Engineer: The target is the Ig-like V-type domain of human CD160: GCINITSSASQEGTRLNLICTVWHKKEEAEGFVVFLCKDRSGDCSPETSLKQLRLKRDPGIDGVGEISSQLMFTISQVTPLHSGTYQCCARSQKSGIRLQGHFFSILFT

The starting binder is an antibody Fv, numbered sequentially along each chain: VH: QVQLVQSGAEVKKPGSSVKVSCKASGGYFSLLEFSWVRQAPGQGLEYLGEVAFATGRANYNKKFKGRVTITADKSTSTAYMELSSLRSEDTAVYYCARLGQVIYIKGPDFDYWGQGTMVTVSS VL: DVVMTQSPLSLPVTLGQPASISCRSSQSFNSSSAGSGLNWFQQRPGQSPRRLIYKVSNRDSGVPDRFSGSGSGTDFTLKISRVEAEDVGVYYCMQSLAYPITFGQGTKLEIK

Co-folded model of the target and the binder:
């Protein structure tokens, strides 16, 4: 099966939520630690300055036997210090497989 | 705003390398990621990878792993894509583009594309 | 990799008539992350691509309102309510949620 990580965002008033999601088939379920990197030149390591909320695992709502694990990072109000390039990442606790998403940005002008 | 100007057309022999540049101007490039996309004559678009300007960190399409190197030089506001071990099927127009998502800005960000760089690989 | 499949690949249209282009993904985007990375691009003959639609349905700046996007899950559509001569070109859907970014094959729109 295909295991990948996706990134997305939502905005509620001044609150910006950054969402990292790991997708895999039910029969290929692995424990993943999901984290967010900001402005990293080396290996991705967890960004610790943002509030984070583990979302409940969604075991089948996303269709065709795929399941997801999500982590949400909340910024109550964006400031210039939040500007930068981010990447969603994950590591399997069981196999050590690493997932890296595409880069995405916050621009504070 | 952001403007992307690429280096000129190149003619290369099989087995050689090509390095295409993309100079960014317009102010906010140090906070941006830039992508490289190619288009063979009469064909669709194919993604090669991306680089974060602030750090120089690149992320590659595994299809091209080992042959493509993407870098950024913050001091000159220039991103580079180098493709090695060229083959005839690498003949394409190579674009740099701003394809990454800006998830916070007061309104939609603009995607920018360079003018394209034709790379021809022939014997 | 997420495969994006467009149909039709060739689309001859009479001026003033509507056009519709379908894009289907091999992976569902039916979560809270759906929509944020589904884009449509136009490439006019001899030009670089330009973005028309981002996040499924949002028109980019300067894009005429005859262009609209819709869809969810695995199925997405670009519509042109009334085709004009300047709309000739190739249209691509693109997903940027999963790495790597992938494009549909392109749909060539021509005036017949």
């Amino acid at each position: 099966g295909c295991i990948n990580i996706t990134s997305s965002a939502s905005q509620e008033g001044t609150r910006l939520n950054l969402i990292c999601t790991v997708w895999h088939k039910k029969e290929e379920a692995e424990g993943f630690v999901v984290f967010l990197c900001k402005d990293r030149s080396g290996d991705c390591s967890p960004e610790t300055s943002l509030k984070q909320l583990r979302l409940k695992r969604d075991p089948g709502i996303d269709g065709v036997g795929e399941i997801s694990s999500q982590l949400m990072f909340t910024i109550s109000q964006v400031t210039p210090l939040h500007s930068g390039t981010y990447q969603c990442c994950a590591r399997s606790q069981k196999s050590g497989i690493r997932l890296q998403g595409h880069f995405f940005s916050i621009l504070f002008t | 705003q952001v403007q992307l100007v690429q280096s000129g057309a190149e003619v290369k022999k099989p087995g050689s390398s090509v390095k295409v540049s993309c100079k960014a101007s317009g102010g906010y490039f140090s906070l941006l990621e830039f992508s490289w996309v190619r288009q063979a004559p009469g064909q669709g678009l194919e993604y090669l990878g991306e680089v974060a300007f602030a750090t120089g960190r690149a992320n590659y399409n595994k299809k091209f792993k080992g042959r493509v190197t993407i870098t950024a030089d913050k001091s000159t506001s220039t991103a580079y894509m180098e493709l090695s071990s060229l083959r005839s099927e690498d003949t394409a127009v190579y674009y740099c583009a701003r394809l990454g998502q800006v998830i916070y800005i007061k309104g939609p960000d603009f995607d920018y594309w360079g003018q394209g760089t034709m790379v021809t690989v022939s014997s | 990799d997420v495969v994006m499949t467009q149909s039709p690949l060739s689309l001859p249209v009479t001026l003033g008539q509507p056009a519709s282009i379908s894009c289907r993904s091999s992976q569902s985007f039916n979560s809270s992350s759906a929509g944020s990375g589904l884009n449509w691009f136009q490439q006019r003959p001899g030009q670089s691509p330009r973005r028309l639609i981002y996040k499924v349905s949002n028109r980019d700046s300067g894009v005429p309102d005859r262009f609209s996007g819709s869809g969810s899950g695995t199925d997405f559509t670009l519509k042109i309510s009334r085709v004009e001569a300047e709309d000739v070109g190739v249209y691509y859907c693109m997903q940027s949620l999963a790495y790597p970014i992938t494009f549909g094959q392109g749909t060539k729109l021509e005036i017949k």

How does it sit?

Analyst: Every structure and outcome here is a model's prediction, not a laboratory measurement. CDR-H3 pairs its backbone with target S105 and L107, while heavy-chain I103 and Y104 cover a nonpolar patch. CDR-H2 meets target F103 and the loop around R40. The light chain reaches target N4, T6, W23 and H102.

Engineer: The first trial is heavy-chain L31->M, in CDR-H1. What happens?

Analyst: Predicted binding is about the same, so the start remains the parent sequence, our running best. Leucine rests against target L107, whereas methionine only grazes it, suggesting that this contact is dispensable.

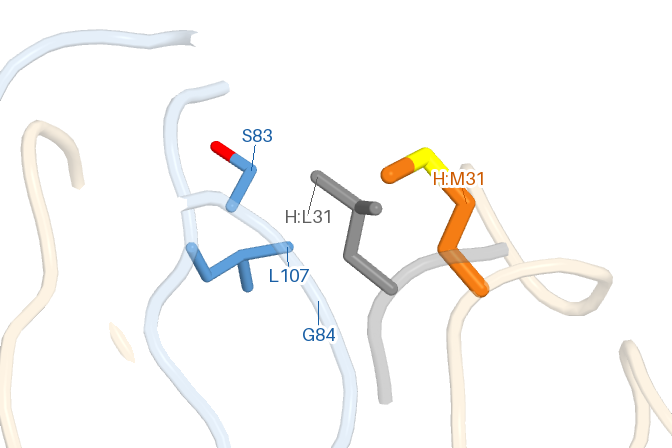
Heavy-chain L31->M near target S83, G84 and L107, with the old side chain gray, the new one orange and target residues blue. These views use one predicted model apiece and draw its polar contacts as dashes; the text follows the consensus of the predictions, so the two can differ.

Engineer: What about heavy-chain T55->V and N59->T with light-chain S32->H and S33->Q?

Analyst: Together they leave predicted binding level and are not kept. In CDR-H2, V55 loses target S41, and T59 drops a hydrogen bond to the target G101 backbone. In CDR-L1, H32 finds no stable partner, while Q33 hydrogen-bonds to target S8. Gains and losses may cancel.

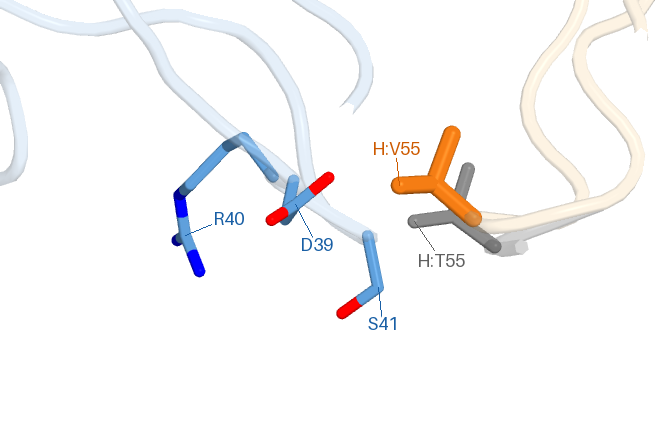
Heavy-chain T55->V beside target D39, R40 and S41.

Engineer: And light-chain S33->Y alone?

Analyst: It makes little difference to predicted binding, and the parent sequence stands. Serine skims target S8; tyrosine lies against T6, T21 and W23 and hydrogen-bonds to T6 and W23. Those added contacts don't explain the flat result.

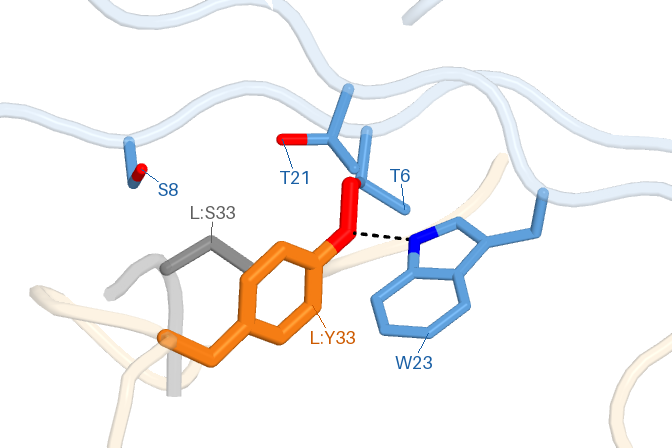
Light-chain S33->Y with target T6, S8, T21 and W23.

Engineer: What does heavy-chain A54->K do in CDR-H2?

Analyst: It is predicted to strengthen binding and joins the parent sequence. Alanine hardly reaches target D39, whereas lysine forms a salt bridge with it, despite the nearby positive charge of target K38. Giving that aspartate a polar partner probably accounts for the gain.

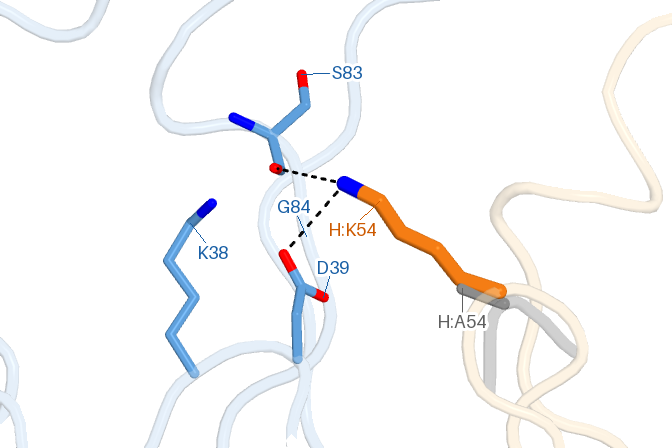
Heavy-chain A54->K near target K38 and D39.

Engineer: How does heavy-chain I103->N fare in CDR-H3?

Analyst: This swap is predicted to weaken binding, so isoleucine stays. Isoleucine contacts target A9, L18, F104 and I106. Asparagine touches A9 and L16 and adds hydrogen bonds to the target backbone, but these apparently cannot repay the cost of placing an amide among nonpolar side chains.

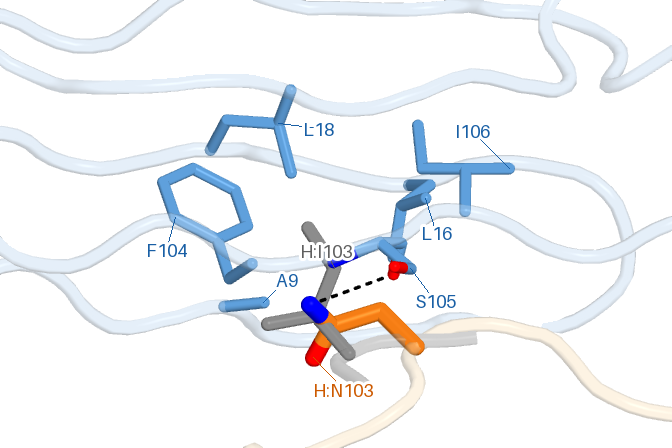
Heavy-chain I103->N among target A9, L16, L18, F104 and I106.

Engineer: And its neighbor, heavy-chain Y104->M?

Analyst: Predicted binding holds steady, and tyrosine stays. Tyrosine covers target L16, V78, I106 and F108 and pairs with the L107 backbone; methionine simply leans on L107. The contacts don't show why so large a loss is tolerated, though new hydrogen bonds elsewhere might compensate.

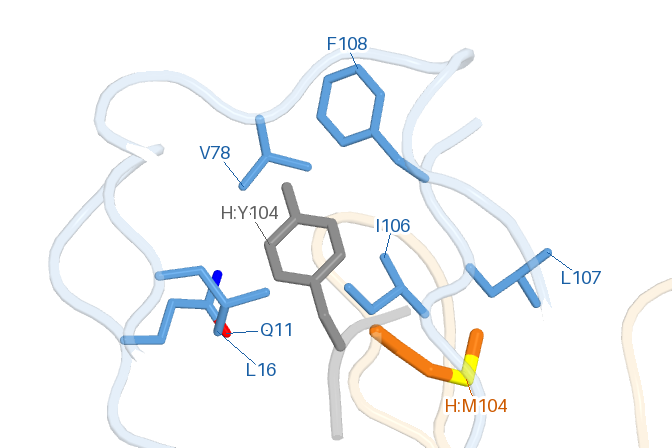
Heavy-chain Y104->M with target L16, V78, I106, L107 and F108.

Engineer: What comes of heavy-chain E33->G, Y104->F and P108->K with light-chain S96->E?

Analyst: Modelled binding is essentially unchanged, so none carries forward. The pose shifts. In CDR-H1, G33 gives up glutamate's contacts with target T85, F103 and S105. Heavy-chain F104 touches only target L107, heavy-chain K108 loses proline's faint contact with T109, and light-chain position 96 still just brushes H102. Their separate effects cannot be untangled.

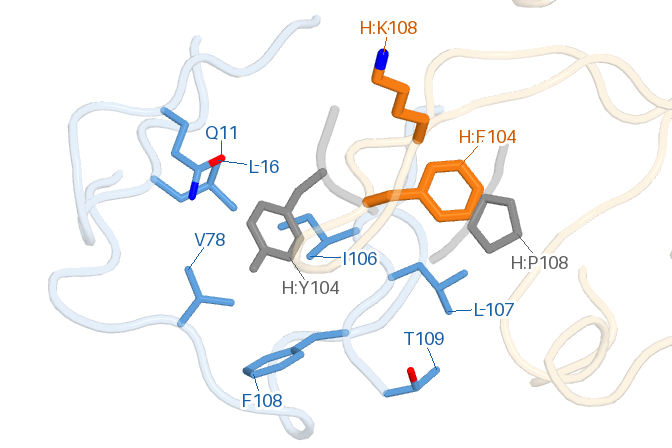
Heavy-chain Y104->F and P108->K near target L16, V78 and I106 through T109.

Engineer: What about heavy-chain Q101->H, in CDR-H3?

Analyst: Expected binding is similar, and glutamine remains. Histidine loses the contact with target F104 and the hydrogen bond to the S7 backbone, but preserves backbone pairing with S105. That pairing needs no particular side chain, which may explain the tolerance.

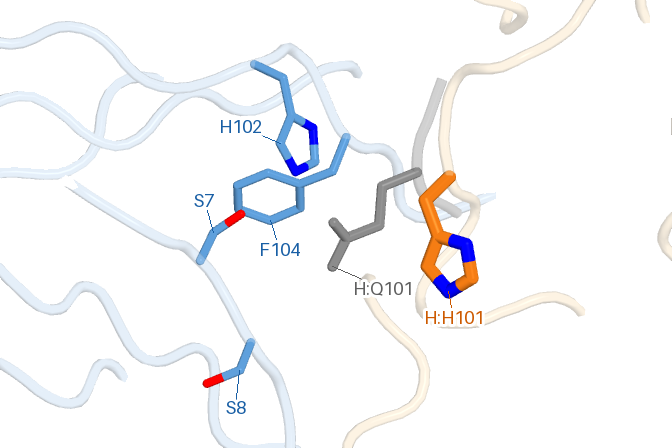
Heavy-chain Q101->H beside target S7, S8, H102 and F104.

Engineer: And light-chain S33->V?

Analyst: The prediction is neutral, leaving the parent sequence as it is. Serine grazes target S8 and A9, while valine settles against S8. A small nonpolar contact with a polar residue probably offers little.

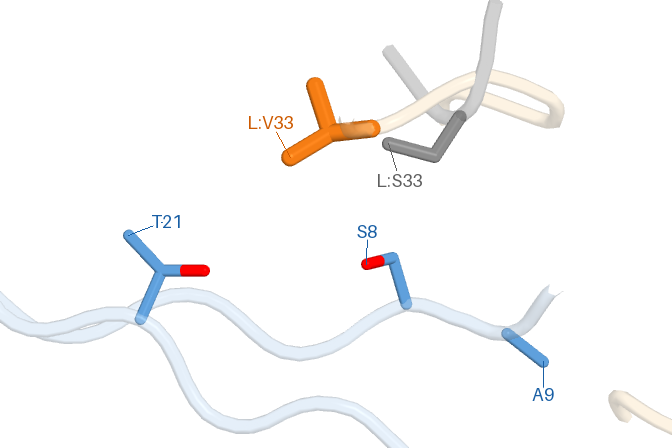
Light-chain S33->V near target S8, A9 and T21.

Engineer: How about heavy-chain R57->T, in CDR-H2?

Analyst: Predicted binding barely moves, so arginine stays. Arginine lies along target R40 through D43, touches F103 and forms a salt bridge with D43. Threonine reaches only R40, bonding to its backbone. New hydrogen bonds from heavy-chain A58 and N59 to target R40 may make up the difference.

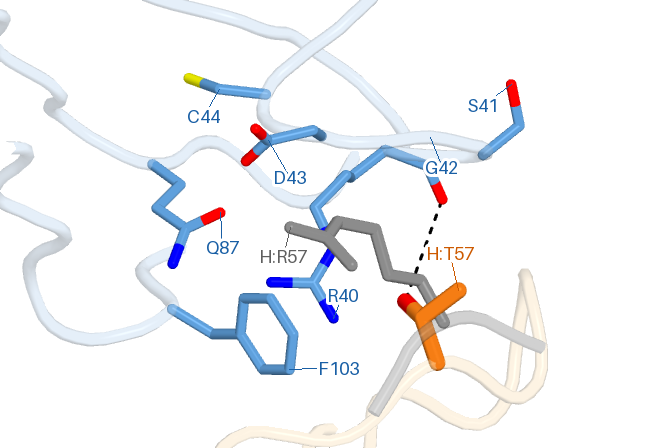
Heavy-chain R57->T with target R40 through C44 and F103.

Engineer: What does heavy-chain E33->A do?

Analyst: It is predicted to strengthen binding and enters the parent sequence. Glutamate hydrogen-bonds to target T85 and S105. Alanine keeps only the F103 contact, and the heavy-chain L31 backbone now bonds to T85 and S105. Plausibly this satisfies the same partners without burying a charge. The earlier glycine also removes the charge, but lacks the F103 contact and comes with other swaps.

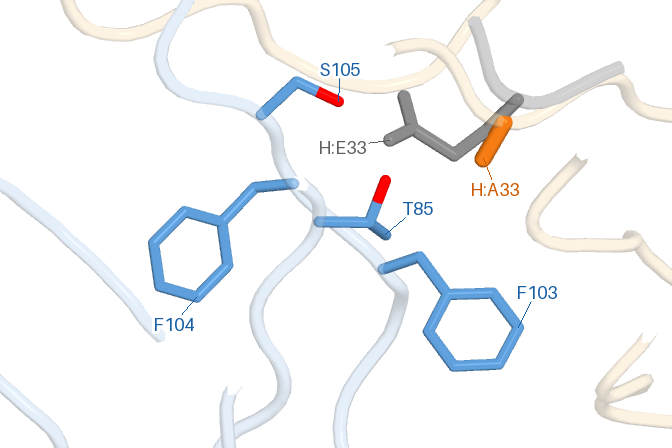
Heavy-chain E33->A beside target T85, F103 and S105.

Engineer: And light-chain N30->P, in CDR-L1?

Analyst: No real change in binding is predicted, and the swap is set aside. Neither residue makes a lasting contact with the target in this trial, which fits the result.

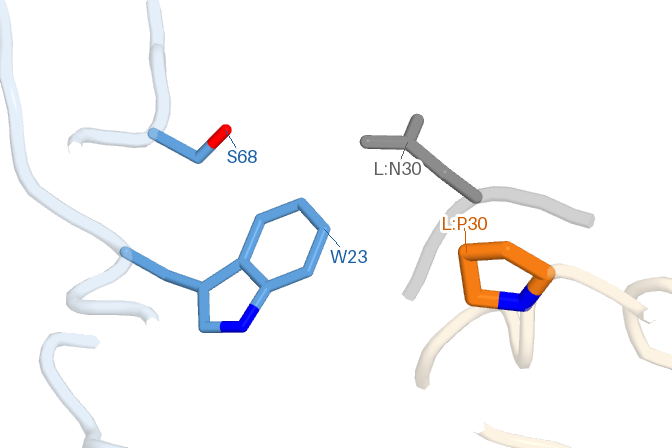
Light-chain N30->P with target W23 and S68.

Engineer: What about light-chain A98->Y, in CDR-L3?

Analyst: It ties with the parent sequence in predicted binding and is not adopted. Tyrosine keeps alanine's contact with target N4, reaches T6 and bonds through its backbone to H102. Light-chain Q27 loses its hydrogen bond to target N4, so the interface may just be trading contacts.

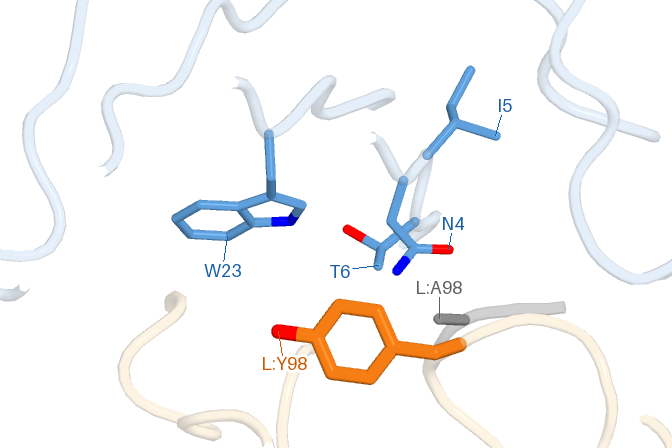
Light-chain A98->Y near target N4, T6 and W23.

Engineer: How do heavy-chain E50->M, G100->I and I103->T fare with light-chain F29->M?

Analyst: They are predicted to weaken binding greatly and are dropped. The antibody cannot be placed reliably, so there are no new contacts to read. In the parent sequence, heavy-chain E50 bonds to the target F103 backbone, G100 sits near that residue, and I103 occupies the nonpolar patch; light-chain F29 has no stable contact. Lost bonding, crowding or added polarity could each contribute.

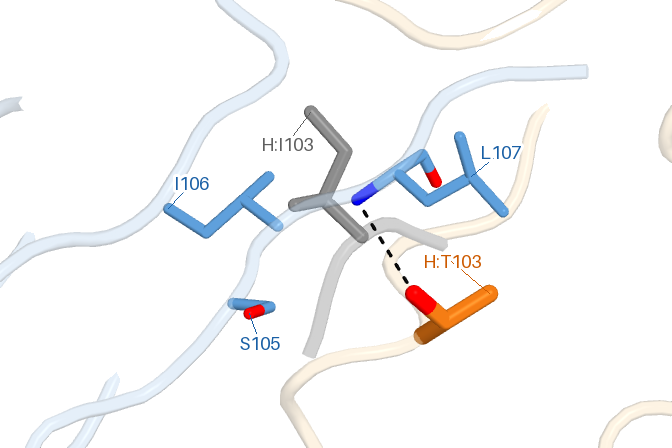
Heavy-chain I103->T near target S105, I106 and L107, with the old binder laid onto the new pose.

Engineer: And heavy-chain K54->N?

Analyst: Computed binding is comparable, and lysine stays. Asparagine replaces the salt bridge to target D39 with hydrogen bonds to D39 and T85, and avoids the like charge of K38. A neutral polar partner seems to serve as well as a positive one.

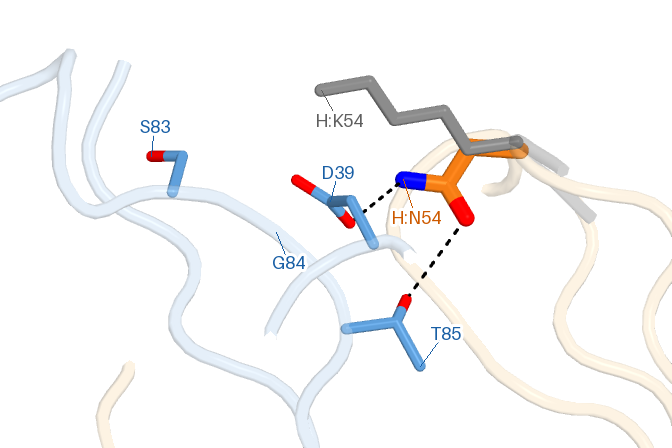
Heavy-chain K54->N beside target D39 and T85.

Engineer: What happens with heavy-chain L31->G?

Analyst: Binding is predicted to stay level, so leucine remains. Glycine loses the contact with target L107 but retains the backbone hydrogen bonds to T85 and S105. As with methionine, the side chain appears to matter little.

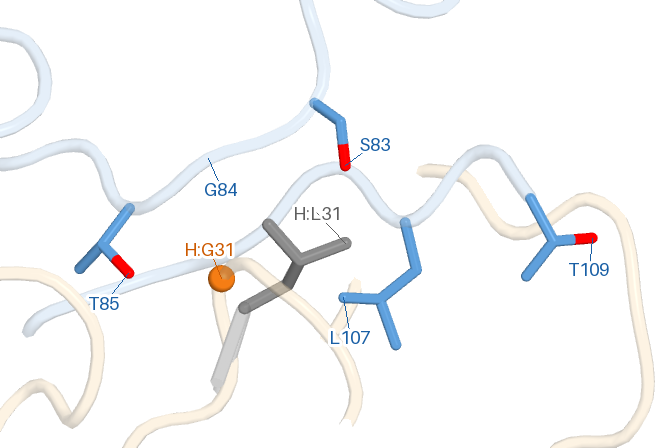
Heavy-chain L31->G near target T85, L107 and T109.

Engineer: What about heavy-chain I103->V with light-chain N30->P, S33->I and A98->G?

Analyst: The set is predicted to strengthen binding and becomes the parent sequence. Heavy-chain V103 loses target L16 and L18 but keeps A9, F104 and the S105 backbone pairing. Light-chain positions 30 and 33, previously unengaged, now meet the target: proline against W23, isoleucine against T6, T21 and W23. Light-chain G98 trades target N4 for a backbone hydrogen bond to H102.

Covering the tryptophan may help, but no single swap earns the credit. Proline alone is neutral, as are the tyrosines that make similar contacts from light-chain positions 33 and 98.

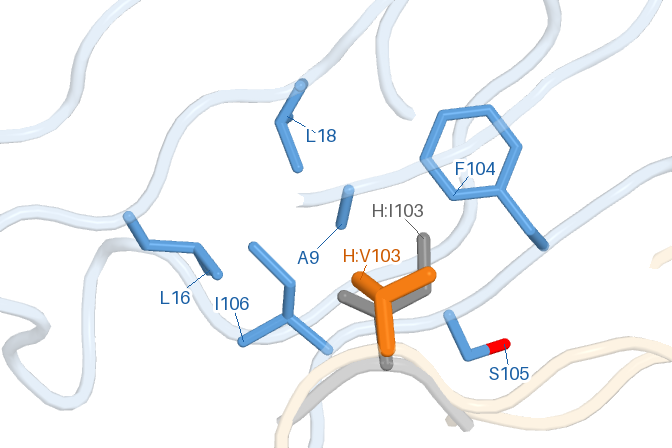
Heavy-chain I103->V among target A9, L16, L18, F104 and S105.

Engineer: Which design comes out best overall?

Analyst: That one, which is predicted to bind far more strongly than the start. It carries heavy-chain E33->A, A54->K and I103->V with light-chain N30->P, S33->I and A98->G: VH: QVQLVQSGAEVKKPGSSVKVSCKASGGYFSLLAFSWVRQAPGQGLEYLGEVAFKTGRANYNKKFKGRVTITADKSTSTAYMELSSLRSEDTAVYYCARLGQVVYIKGPDFDYWGQGTMVTVSS VL: DVVMTQSPLSLPVTLGQPASISCRSSQSFPSSIAGSGLNWFQQRPGQSPRRLIYKVSNRDSGVPDRFSGSGSGTDFTLKISRVEAEDVGVYYCMQSLGYPITFGQGTKLEIK

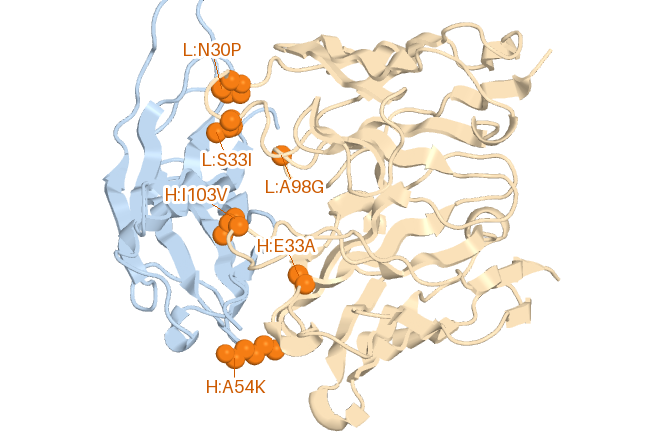
The final complex, with the target pale blue, the binder pale orange and side chains that differ from the start as orange spheres.

Engineer: So what does CD160 want from a binder?

Analyst: The predictions favor a CDR-H3 backbone paired with target S105 and L107, and a nonpolar residue such as valine or isoleucine at heavy-chain 103, facing target A9 and F104. They favor alanine over glutamate at heavy-chain 33, beside target F103, and a polar partner for target D39 at heavy-chain 54, either lysine or asparagine. The best model also covers target W23 with nonpolar light-chain residues 30 and 33, though that support comes only from a combination.

Heavy-chain 31, 57, 101 and 104 tolerate the swaps tried, and extra contacts alone often bring no predicted gain. The predictions argue against a polar side chain at heavy-chain 103, and for caution in changing it together with heavy-chain E50 and G100, which sit by target F103.